Designing a minibinder against Trichinella myoglobin

The target is a myoglobin, a heme-binding protein, from the parasitic worm Trichinella. The sequence used here may be one domain of it.

Target sequence: MKWIFVFITVALGLAYASDTSSCDLIKEQWAKIEINNENGGELYKWFFTEKPEFATYFQLDNVNPAEIAKTERFQALGKAFLERVKKLVNVCDDEKKLKSEVTILKNEHDPRNVGLDQLKQVRPILVKFLQSKTGLTDQQTSAWDEMLKKFEAAYKSL

The starting binder, 70 residues with three helices: SEEGLSPDEKKKRRIQREMYEDAKENLKQTKDPKKKKALRKMIAALEDAKEKGETIFASIPFILLALMNQ

Backbone model:
């Protein structure tokens, strides 16, 4: 009896230790990032750094991305983007809720001819942003890649 | 009408209108056919959003990415 309880306790402890999900790691990291105008601007700093051709569509050729990050426009655009990522992170461990959020996102983008190919291109920008805000370990990188796989699977199921 | 909108939503709509007007002005000054095509599609997306009473803030970078891949 006593040794059976010890074995059951150890087995349950090992099971709980092995159940740390990619989603839990992402939620822990994301919680360190305040969603505000400043961080929204910093996200767009990385958009313009990684995709300098964006500047031509906004008449910002030769403007330093760090200065773009301080503008009301890109702070607001970036904050809205981070709010969308937060919604996905909040539901990454719930298949039904994730599919519901992905459906909303797909319905917003289909009329504008935006599909998975474009949505997946945010990964390098998000990586740079995460590195700058919290650092990014190999384990965290793998967790975000698993999140993107869940996102892609949900998107394709629609 | 903007009555009943939160201050944050009014700000988003103002910024979206400013982006629309700037895109139209940029189209007049742009000579590159690829940029002109992309600006026309961005303008059309902003017009559609206005007609539907929507803001498309989270979609803007993806619309640009789609246009750059053409």
């Amino acid at each position: 009896m006593k040794w059976i309880f010890v074995f059951i306790t150890v087995a349950l402890g090992l099971a709980y230790a092995s159940d740390t999900s990619s989603c839990d790691l992402i939620k822990e990291q994301w919680a360190k990032i305040e969603i505000n105008n400043e961080n929204g601007g910093e996200l767009y700093k990385w958009f313009f750094t990684e995709k300098p051709e964006f500047a031509t569509y906004f008449q910002l050729d030769n403007v330093n991305p760090a200065e773009i990050a301080k503008t009301e426009r890109f702070q607001a655009l970036g904050k809205a983007f981070l709010e969308r990522v937060k919604k996905l992170v909040n539901v990454c461990d719930d298949e039904k809720k994730l599919k519901s959020e992905v459906t909303i996102l797909k319905n917003e983008h289909d009329p504008r001819n935006v599909g998975l190919d474009q949505l997946k291109q945010v990964r390098p920008i998000l990586v740079k942003f995460l590195q700058s805000k919290t650092g990014l370990t190999d384990q965290q990188t793998s967790a975000w890649d698993e999140m993107l796989k869940k996102f892609e699977a949900a998107y394709k199921s629609l | 009408s903007e009555e009943g909108l939160s201050p944050d939503e009014k700000k988003k709509r103002r910024i979206q209108r400013e982006m629309y007007e700037d895109a139209k002005e940029n189209l007049k000054q742009t000579k590159d056919p690829k940029k002109k095509k992309a600006l026309r599609k961005m303008i059309a997306a902003l017009e559609d959003a206005k007609e539907k009473g929507e803001t498309i803030f989270a979609s803007i970078p993806f619309i640009l990415l789609a246009l750059m891949n053409q």

The target's site is mostly helical. It includes the aromatic residues Tyr44, Phe47, Phe54, Tyr57, Phe58 and Phe81, the charged Glu72 and Arg73, and a loop bearing Arg112. Every structure and outcome here comes from computer prediction, not from experiment. Each step edits the running best, initially the starting binder, and is compared with it. Edited residues belong to the binder, and the partners they touch belong to the target.

What happens with Gln29Ser and Asp48Gln? Gln29, in the first helix, hydrogen-bonds to the target's Gln59, and Asp48, in the second, forms a salt bridge with Arg112. Predicted affinity is lower. Ser29 finds no lasting partner, probably being too short, and the uncharged Gln48 only grazes Arg112. Either loss could be responsible.

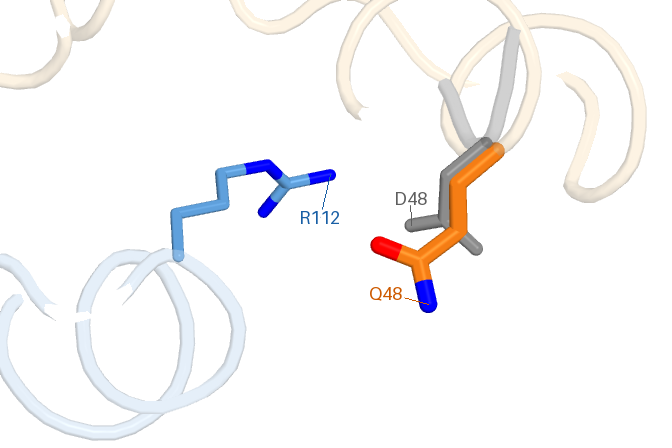
Asp48Gln beside the target's Arg112, with the old side chain gray, the new one orange and target residues blue, as in all close-ups. Here and below, any dashes link polar atoms that lie close in one sampled model; the description keeps to bonds found in a majority of the models.

How do Asp48Val and Ala49Glu fare? Asp48 pairs with Arg112, which Ala49 hardly reaches. Predicted binding is about the same, so the running best stays. Val48 rests against Arg112, while Glu49 makes no stable contact. The salt bridge seems dispensable, although a new hydrogen bond from the binder's Ala45 backbone to Arg112 may compensate.

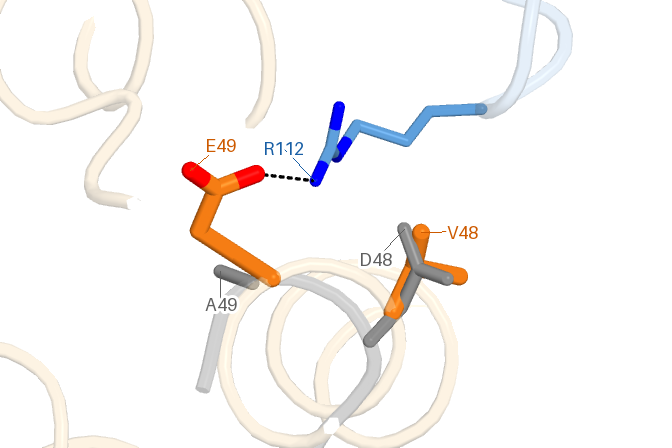
Asp48Val and Ala49Glu with the target's Arg112.

What do Ile15Asn and Leu65Asn do? Ile15, in the first helix, lies against Glu72 and Arg73. Leu65, in the third, nestles among Lys51, Phe54, Gln118 and Gln121. The pair is computed to be strongly unfavorable, and the binder can no longer be placed reliably. Polar amides are probably poor substitutes for hydrocarbon side chains, since burying them costs hydrogen bonds to water.

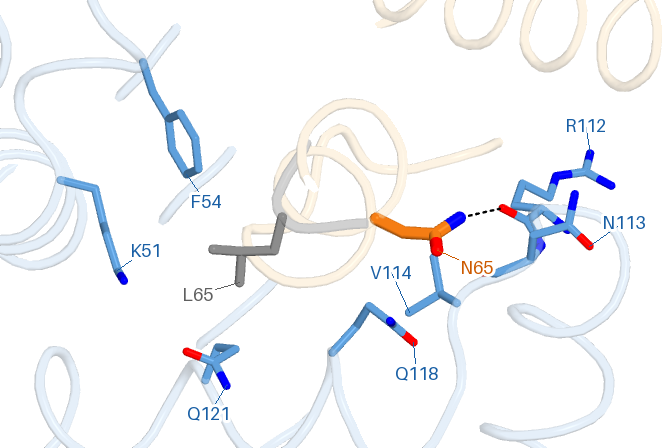
Leu65Asn with target residues including Lys51, Phe54, Gln118 and Gln121.

What comes of Leu64Ala and Met68Ala in the third helix? Leu64 touches Phe54, Tyr57 and Phe58, and Met68 touches Glu53, Phe54 and Tyr57. Predicted binding is weaker. Ala64 reaches only Tyr57, and Ala68 scarcely does. Methyl groups likely leave too much of this aromatic patch uncovered.

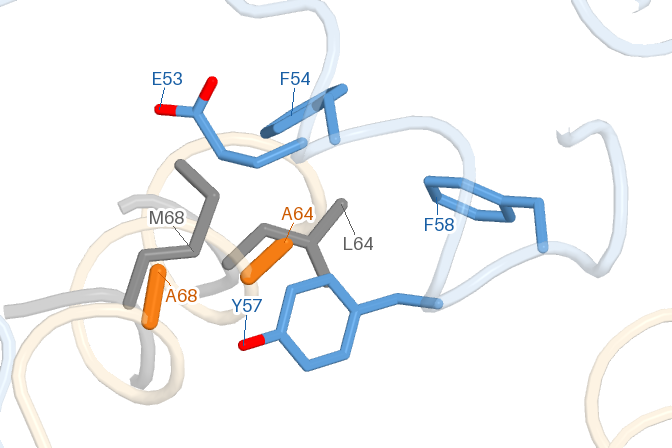
Leu64Ala and Met68Ala near the target's Glu53, Phe54, Tyr57 and Phe58.

How does the binder respond to Asp48Pro and Met68Leu? Asp48 holds the bridge to Arg112, and Met68 covers Glu53, Phe54 and Tyr57. Predicted affinity is essentially unchanged, and neither edit is kept. Pro48 has no regular partner, again suggesting that the bridge is optional. Leu68 still meets both aromatic rings, so it can apparently stand in for methionine.

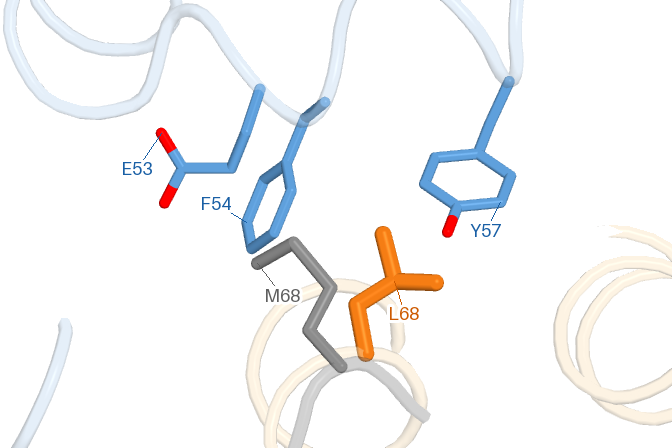
Met68Leu beside the target's Glu53, Phe54 and Tyr57.

What about Asn26Gln and Ala66Leu? Asn26, in the first helix, hydrogen-bonds to the backbone of Thr56 and Tyr57 and leans on Gln59. Ala66, in the third, touches Gln118. The combination is computed to be unfavorable. Gln26 loses the Thr56 bond, and the binder's Gln29 lets go of Gln59. Leu66 adds contacts with Asn113 and Val114, which seemingly do not offset the disturbed hydrogen bonds.

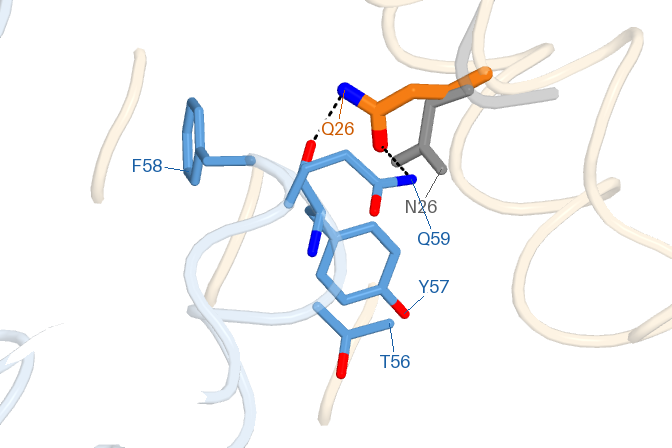
Asn26Gln beside the target's Thr56, Tyr57, Phe58 and Gln59.

Where do Asn26His and Ile60Met lead? Asn26 bonds to the backbone of Thr56 and Tyr57, while Ile60, in the third helix, sits against Leu77. Predicted affinity is higher, and this design becomes the running best. His26 gives up the backbone bonds and lies against Tyr57 and Gln59, and Met60 stays on Leu77. Elsewhere, the binder's Lys35 bonds to Thr56, Met42 meets Phe58 and Ala58 meets Arg84. A flat ring and a flexible chain may seat the binder better, but neither edit can be credited alone.

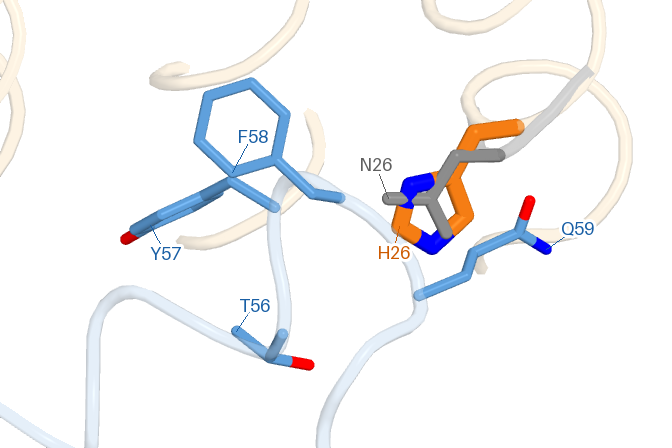
Asn26His beside the target's Thr56, Tyr57, Phe58 and Gln59.

What is the effect of Gln29Tyr and Pro61Val? Gln29 bonds to Gln59, and Pro61, in the third helix, sits among Tyr44, Phe47 and Phe81. Predicted binding weakens. Tyr29 holds on to nothing. Val61 keeps Phe47 and Phe81, adds Val122 and makes a backbone hydrogen bond to Tyr44. The lost Gln59 bond is a plausible cause, as it also disappeared with Gln29Ser.

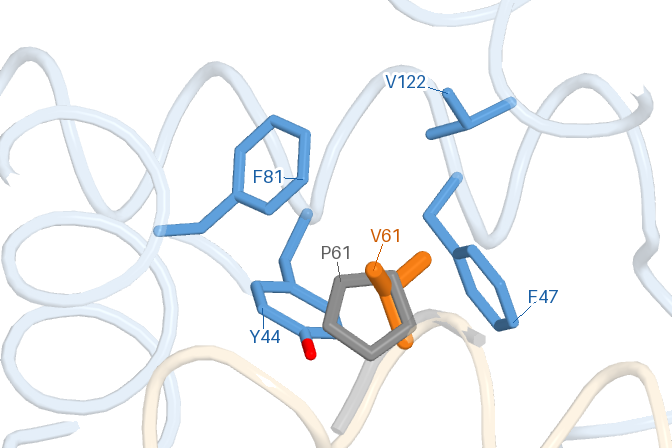
Pro61Val among the target's Tyr44, Phe47, Phe81 and Val122.

How do Lys11Asn and Glu18Tyr play out in the first helix? Lys11 lies along Glu72, and Glu18 just brushes Arg73. Predicted affinity is far lower, with no trustworthy model of the complex. Removing a positive charge near Glu72 or adding a bulky ring near Arg73 could upset this helix, but such modest original contacts do not explain the size of the drop.

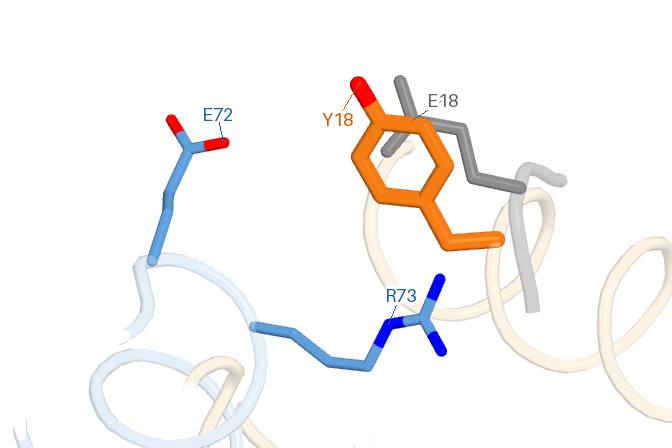
Glu18Tyr, laid onto the earlier design's pose, near the target's Glu72 and Arg73.

What follows from Leu64Glu and Leu65Phe? Leu64 now touches Phe47 and Phe58, while Leu65 meets Phe47, Lys51, Phe54, Gln118, Gln121 and Val122. The edits are computed to be unfavorable. Glu64 hydrogen-bonds to Tyr44 and still touches Phe58, but burying a charge among rings is probably costly. Phe65 reaches Ile125 while leaving Lys51, Phe54 and Gln118, which may also hurt.

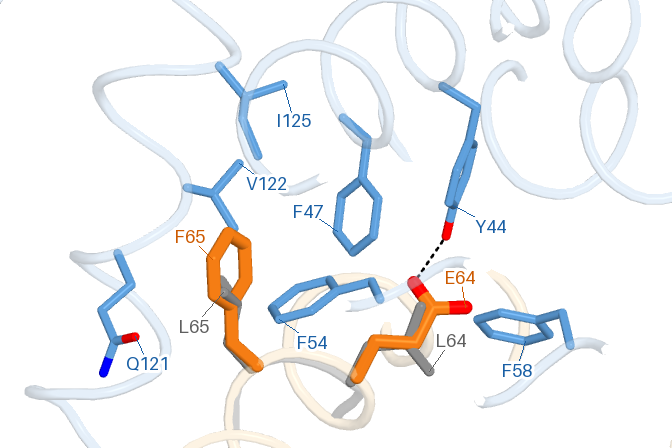
Leu64Glu and Leu65Phe with target residues including Tyr44, Phe47, Phe58 and Ile125.

What do Ile15Arg and Ala66Tyr bring? Ile15 rests on Glu72 and Arg73, and Ala66 on Gln118. Predicted binding is much weaker, and the binder's position becomes uncertain. Arg15 would put a long, positive side chain beside the target's Arg73, and Tyr66 needs much more room than alanine. Either repulsion or crowding might be at work.

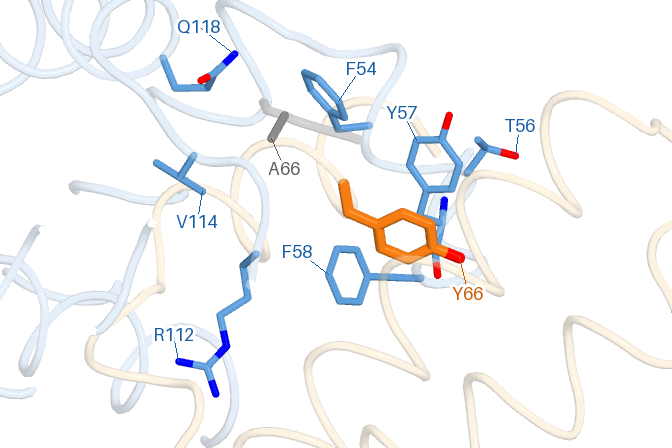
Ala66Tyr, laid onto the earlier design's pose, with target residues including Arg112, Val114 and Gln118.

How do Arg14Gln and Asp22Ala turn out? These first-helix residues form salt bridges, Arg14 with Glu72 and Asp22 with Arg73. Predicted affinity is sharply lower. Neither replacement keeps a partner, and a new bridge from the binder's Lys11 to Glu72 does not make up the loss. The opposed charges likely anchor this helix, though their separate shares are unknown.

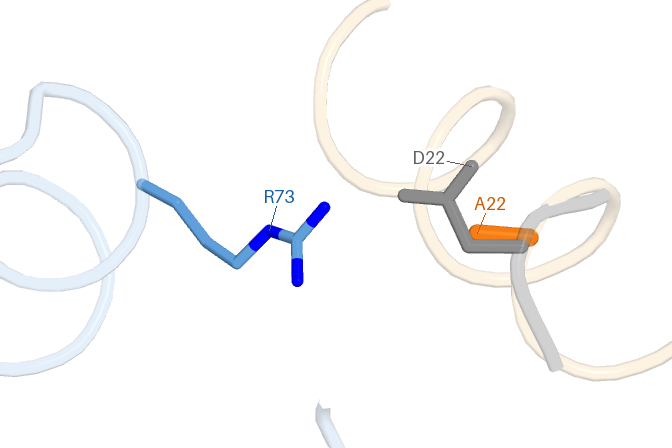
Asp22Ala beside the target's Arg73.

What happens with Pro61Met and Ala66Phe? Pro61 contacts Tyr44, Phe47 and Phe81, and Ala66 contacts Gln118. Predicted binding stays roughly level, leaving the running best in place. Met61 keeps those rings, extends to Leu43, Val122 and Ile125, and bonds through its backbone to Tyr44. Phe66 adds Asn113. The extra contacts bring no net gain, perhaps because one edit offsets the other.

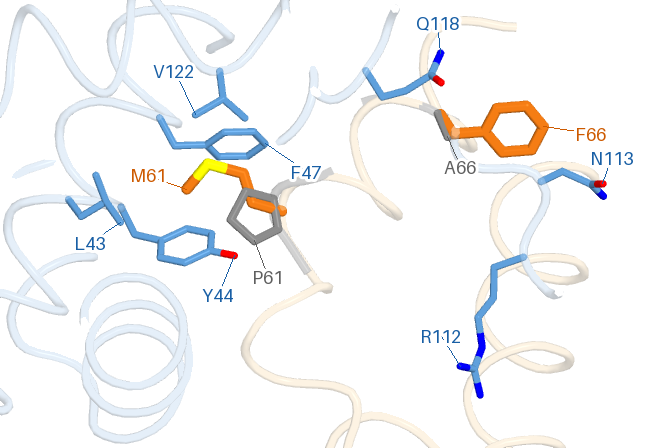
Pro61Met and Ala66Phe with target residues including Leu43, Tyr44, Phe47, Asn113 and Gln118.

And how do Phe57Leu and Pro61Met fare together? The binder's Phe57, in the third helix, lies on Ala76 and Leu77, while Pro61 sits among Tyr44, Phe47 and Phe81. This pair is computed to be favorable and gives the new running best. Met61 again reaches Leu43, Val122 and Ile125, and Leu57 touches only Leu77. The binder's Ile15 picks up Ala76, and its Asp8 forms a salt bridge with Lys79. Methionine may fill the hydrophobic pocket while the smaller leucine lets the first helix settle, but neither edit is tested alone.

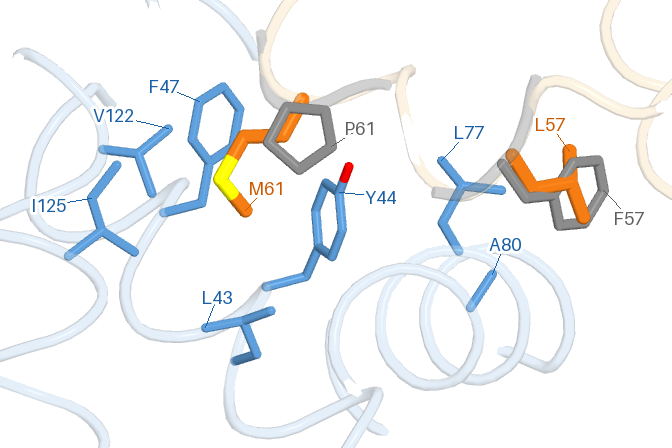
Pro61Met and Phe57Leu with target residues including Leu43, Tyr44, Phe47, Leu77 and Val122.

What comes of Asp22Tyr and Leu39Val? Asp22 pairs with Arg73, and Leu39, in the second helix, touches the target's Tyr57. Predicted binding is far weaker, and no dependable arrangement emerges. Tyrosine cannot form the salt bridge, and valine has less reach. Both replacements of Asp22 accompany large drops, suggesting that its charge matters.

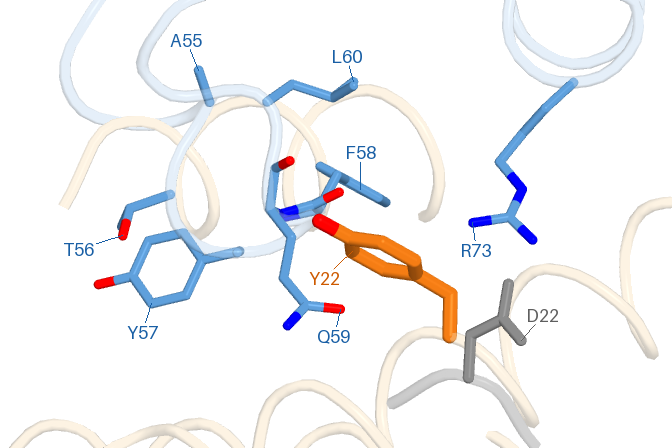
Asp22Tyr, laid onto the earlier design's pose, with target residues including Tyr57, Phe58 and Arg73.

What do Ile15Val and Phe62Ile do? Ile15 touches Glu72, Arg73 and Ala76. Phe62, in the third helix, fits among Phe81, His109, Val114, Gln118, Leu119 and Val122. Predicted affinity is little changed, and the edits are not carried forward. Val15 keeps Arg73 and Ala76, and Ile62 keeps Val114, Gln118 and Val122. Both positions seem to accept a smaller hydrophobic residue, possibly helped by a new bond from the binder's His26 to the Tyr57 backbone.

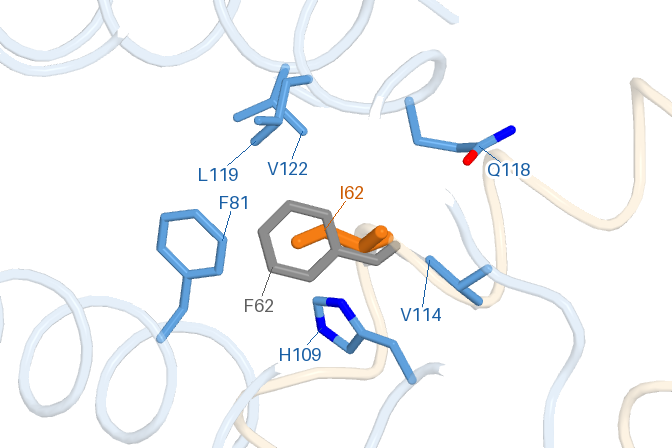
Phe62Ile among the target's Phe81, His109, Val114, Gln118, Leu119 and Val122.

How about Ile15Met and Leu65Val? Ile15 lies on Glu72, Arg73 and Ala76, and Leu65 on Phe47, Lys51, Phe54, Gln118 and Gln121. The result is computed to be highly unfavorable. Met15 loses Arg73, as does the binder's Met19, and Val65 falls short of Phe47 and Lys51. Both replacements are hydrophobic, so shape and reach probably matter as well.

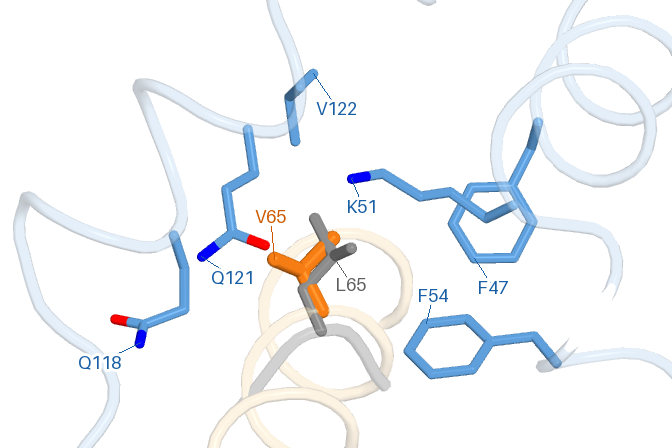
Leu65Val with target residues including Phe47, Lys51, Phe54 and Gln118.

What is the effect of Lys11Met and Met19His? Lys11 touches Glu72, and Met19, also in the first helix, meets Phe58, Arg73 and Leu77. Predicted affinity is lower. Met11 leaves Glu72 and only skims Ala76. His19 keeps Phe58 and hydrogen-bonds to Arg73 but loses Leu77. That bond apparently cannot repay the lost charge and hydrophobic contact.

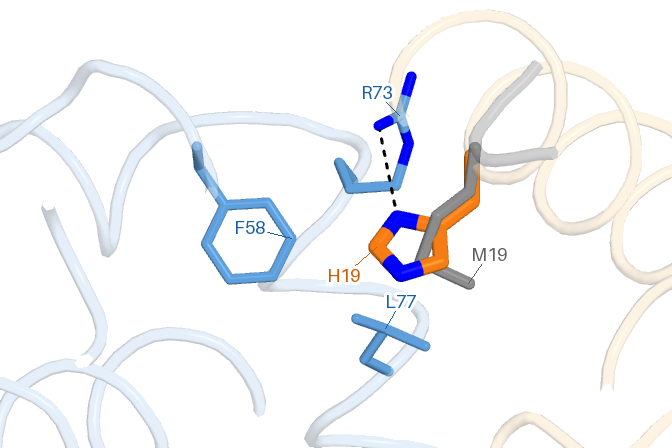
Met19His beside the target's Phe58, Arg73 and Leu77.

Where do Ile15Phe and Ile63Gln lead? Ile15 sits on Glu72, Arg73 and Ala76, while Ile63, in the third helix, rests against Arg112. Predicted binding is much weaker, and the complex cannot be modelled with confidence. Phenylalanine may be too bulky here, since only valine has replaced Ile15 without a large drop, but the polar Gln63 could also contribute.

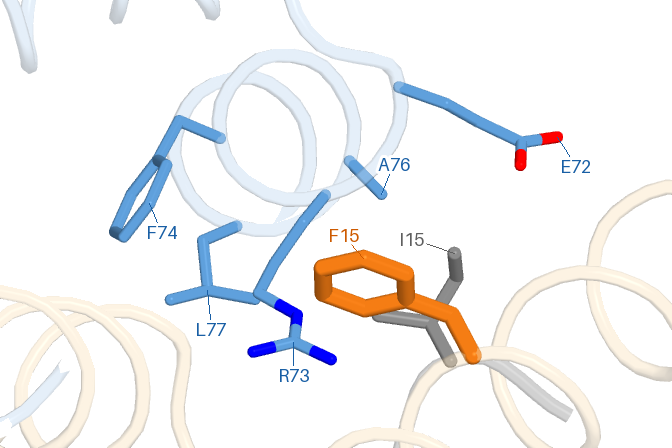
Ile15Phe, laid onto the earlier design's pose, with target residues including Glu72, Arg73, Ala76 and Leu77.

The overall best carries Asn26His, Phe57Leu, Ile60Met and Pro61Met. Its interface is modelled with confidence, and its predicted affinity is far higher than that of the starting binder.

Final sequence: SEEGLSPDEKKKRRIQREMYEDAKEHLKQTKDPKKKKALRKMIAALEDAKEKGETILASMMFILLALMNQ

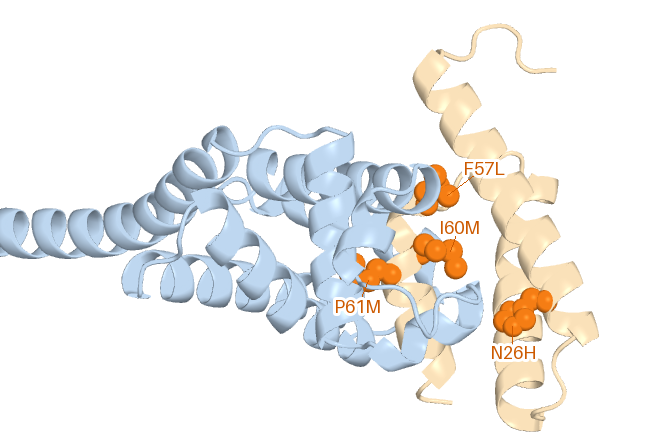
The whole final complex, with the target pale blue, the binder pale orange and side chains that differ from the start as orange spheres.

Because edits came in pairs, lessons about single positions remain inferences. The predictions favor a hydrophobic third helix in the binder: Leu57 and Met60 on the target's Leu77, Met61 reaching into the pocket around Tyr44, Phe47 and Phe81, and phenylalanine or isoleucine at 62. Leu64, Leu65 and methionine or leucine at 68 cover the aromatic patch around the target's Phe54.

On the binder's first helix, they favor Arg14 and Asp22 opposite the target's Glu72 and Arg73, with Lys11 nearby, compact isoleucine or valine at 15, and Met19. His26 and Gln29 suit the target's Tyr57 and Gln59. Binder position 48 appears forgiving, and enlarging Ala66 shows no net benefit.

The predictions argue against removing the first helix's salt bridges, placing polar or larger residues at 15, and shortening or adding polarity to Leu64 and Leu65. They favor side chains matched in shape and charge over those that merely touch more of the target.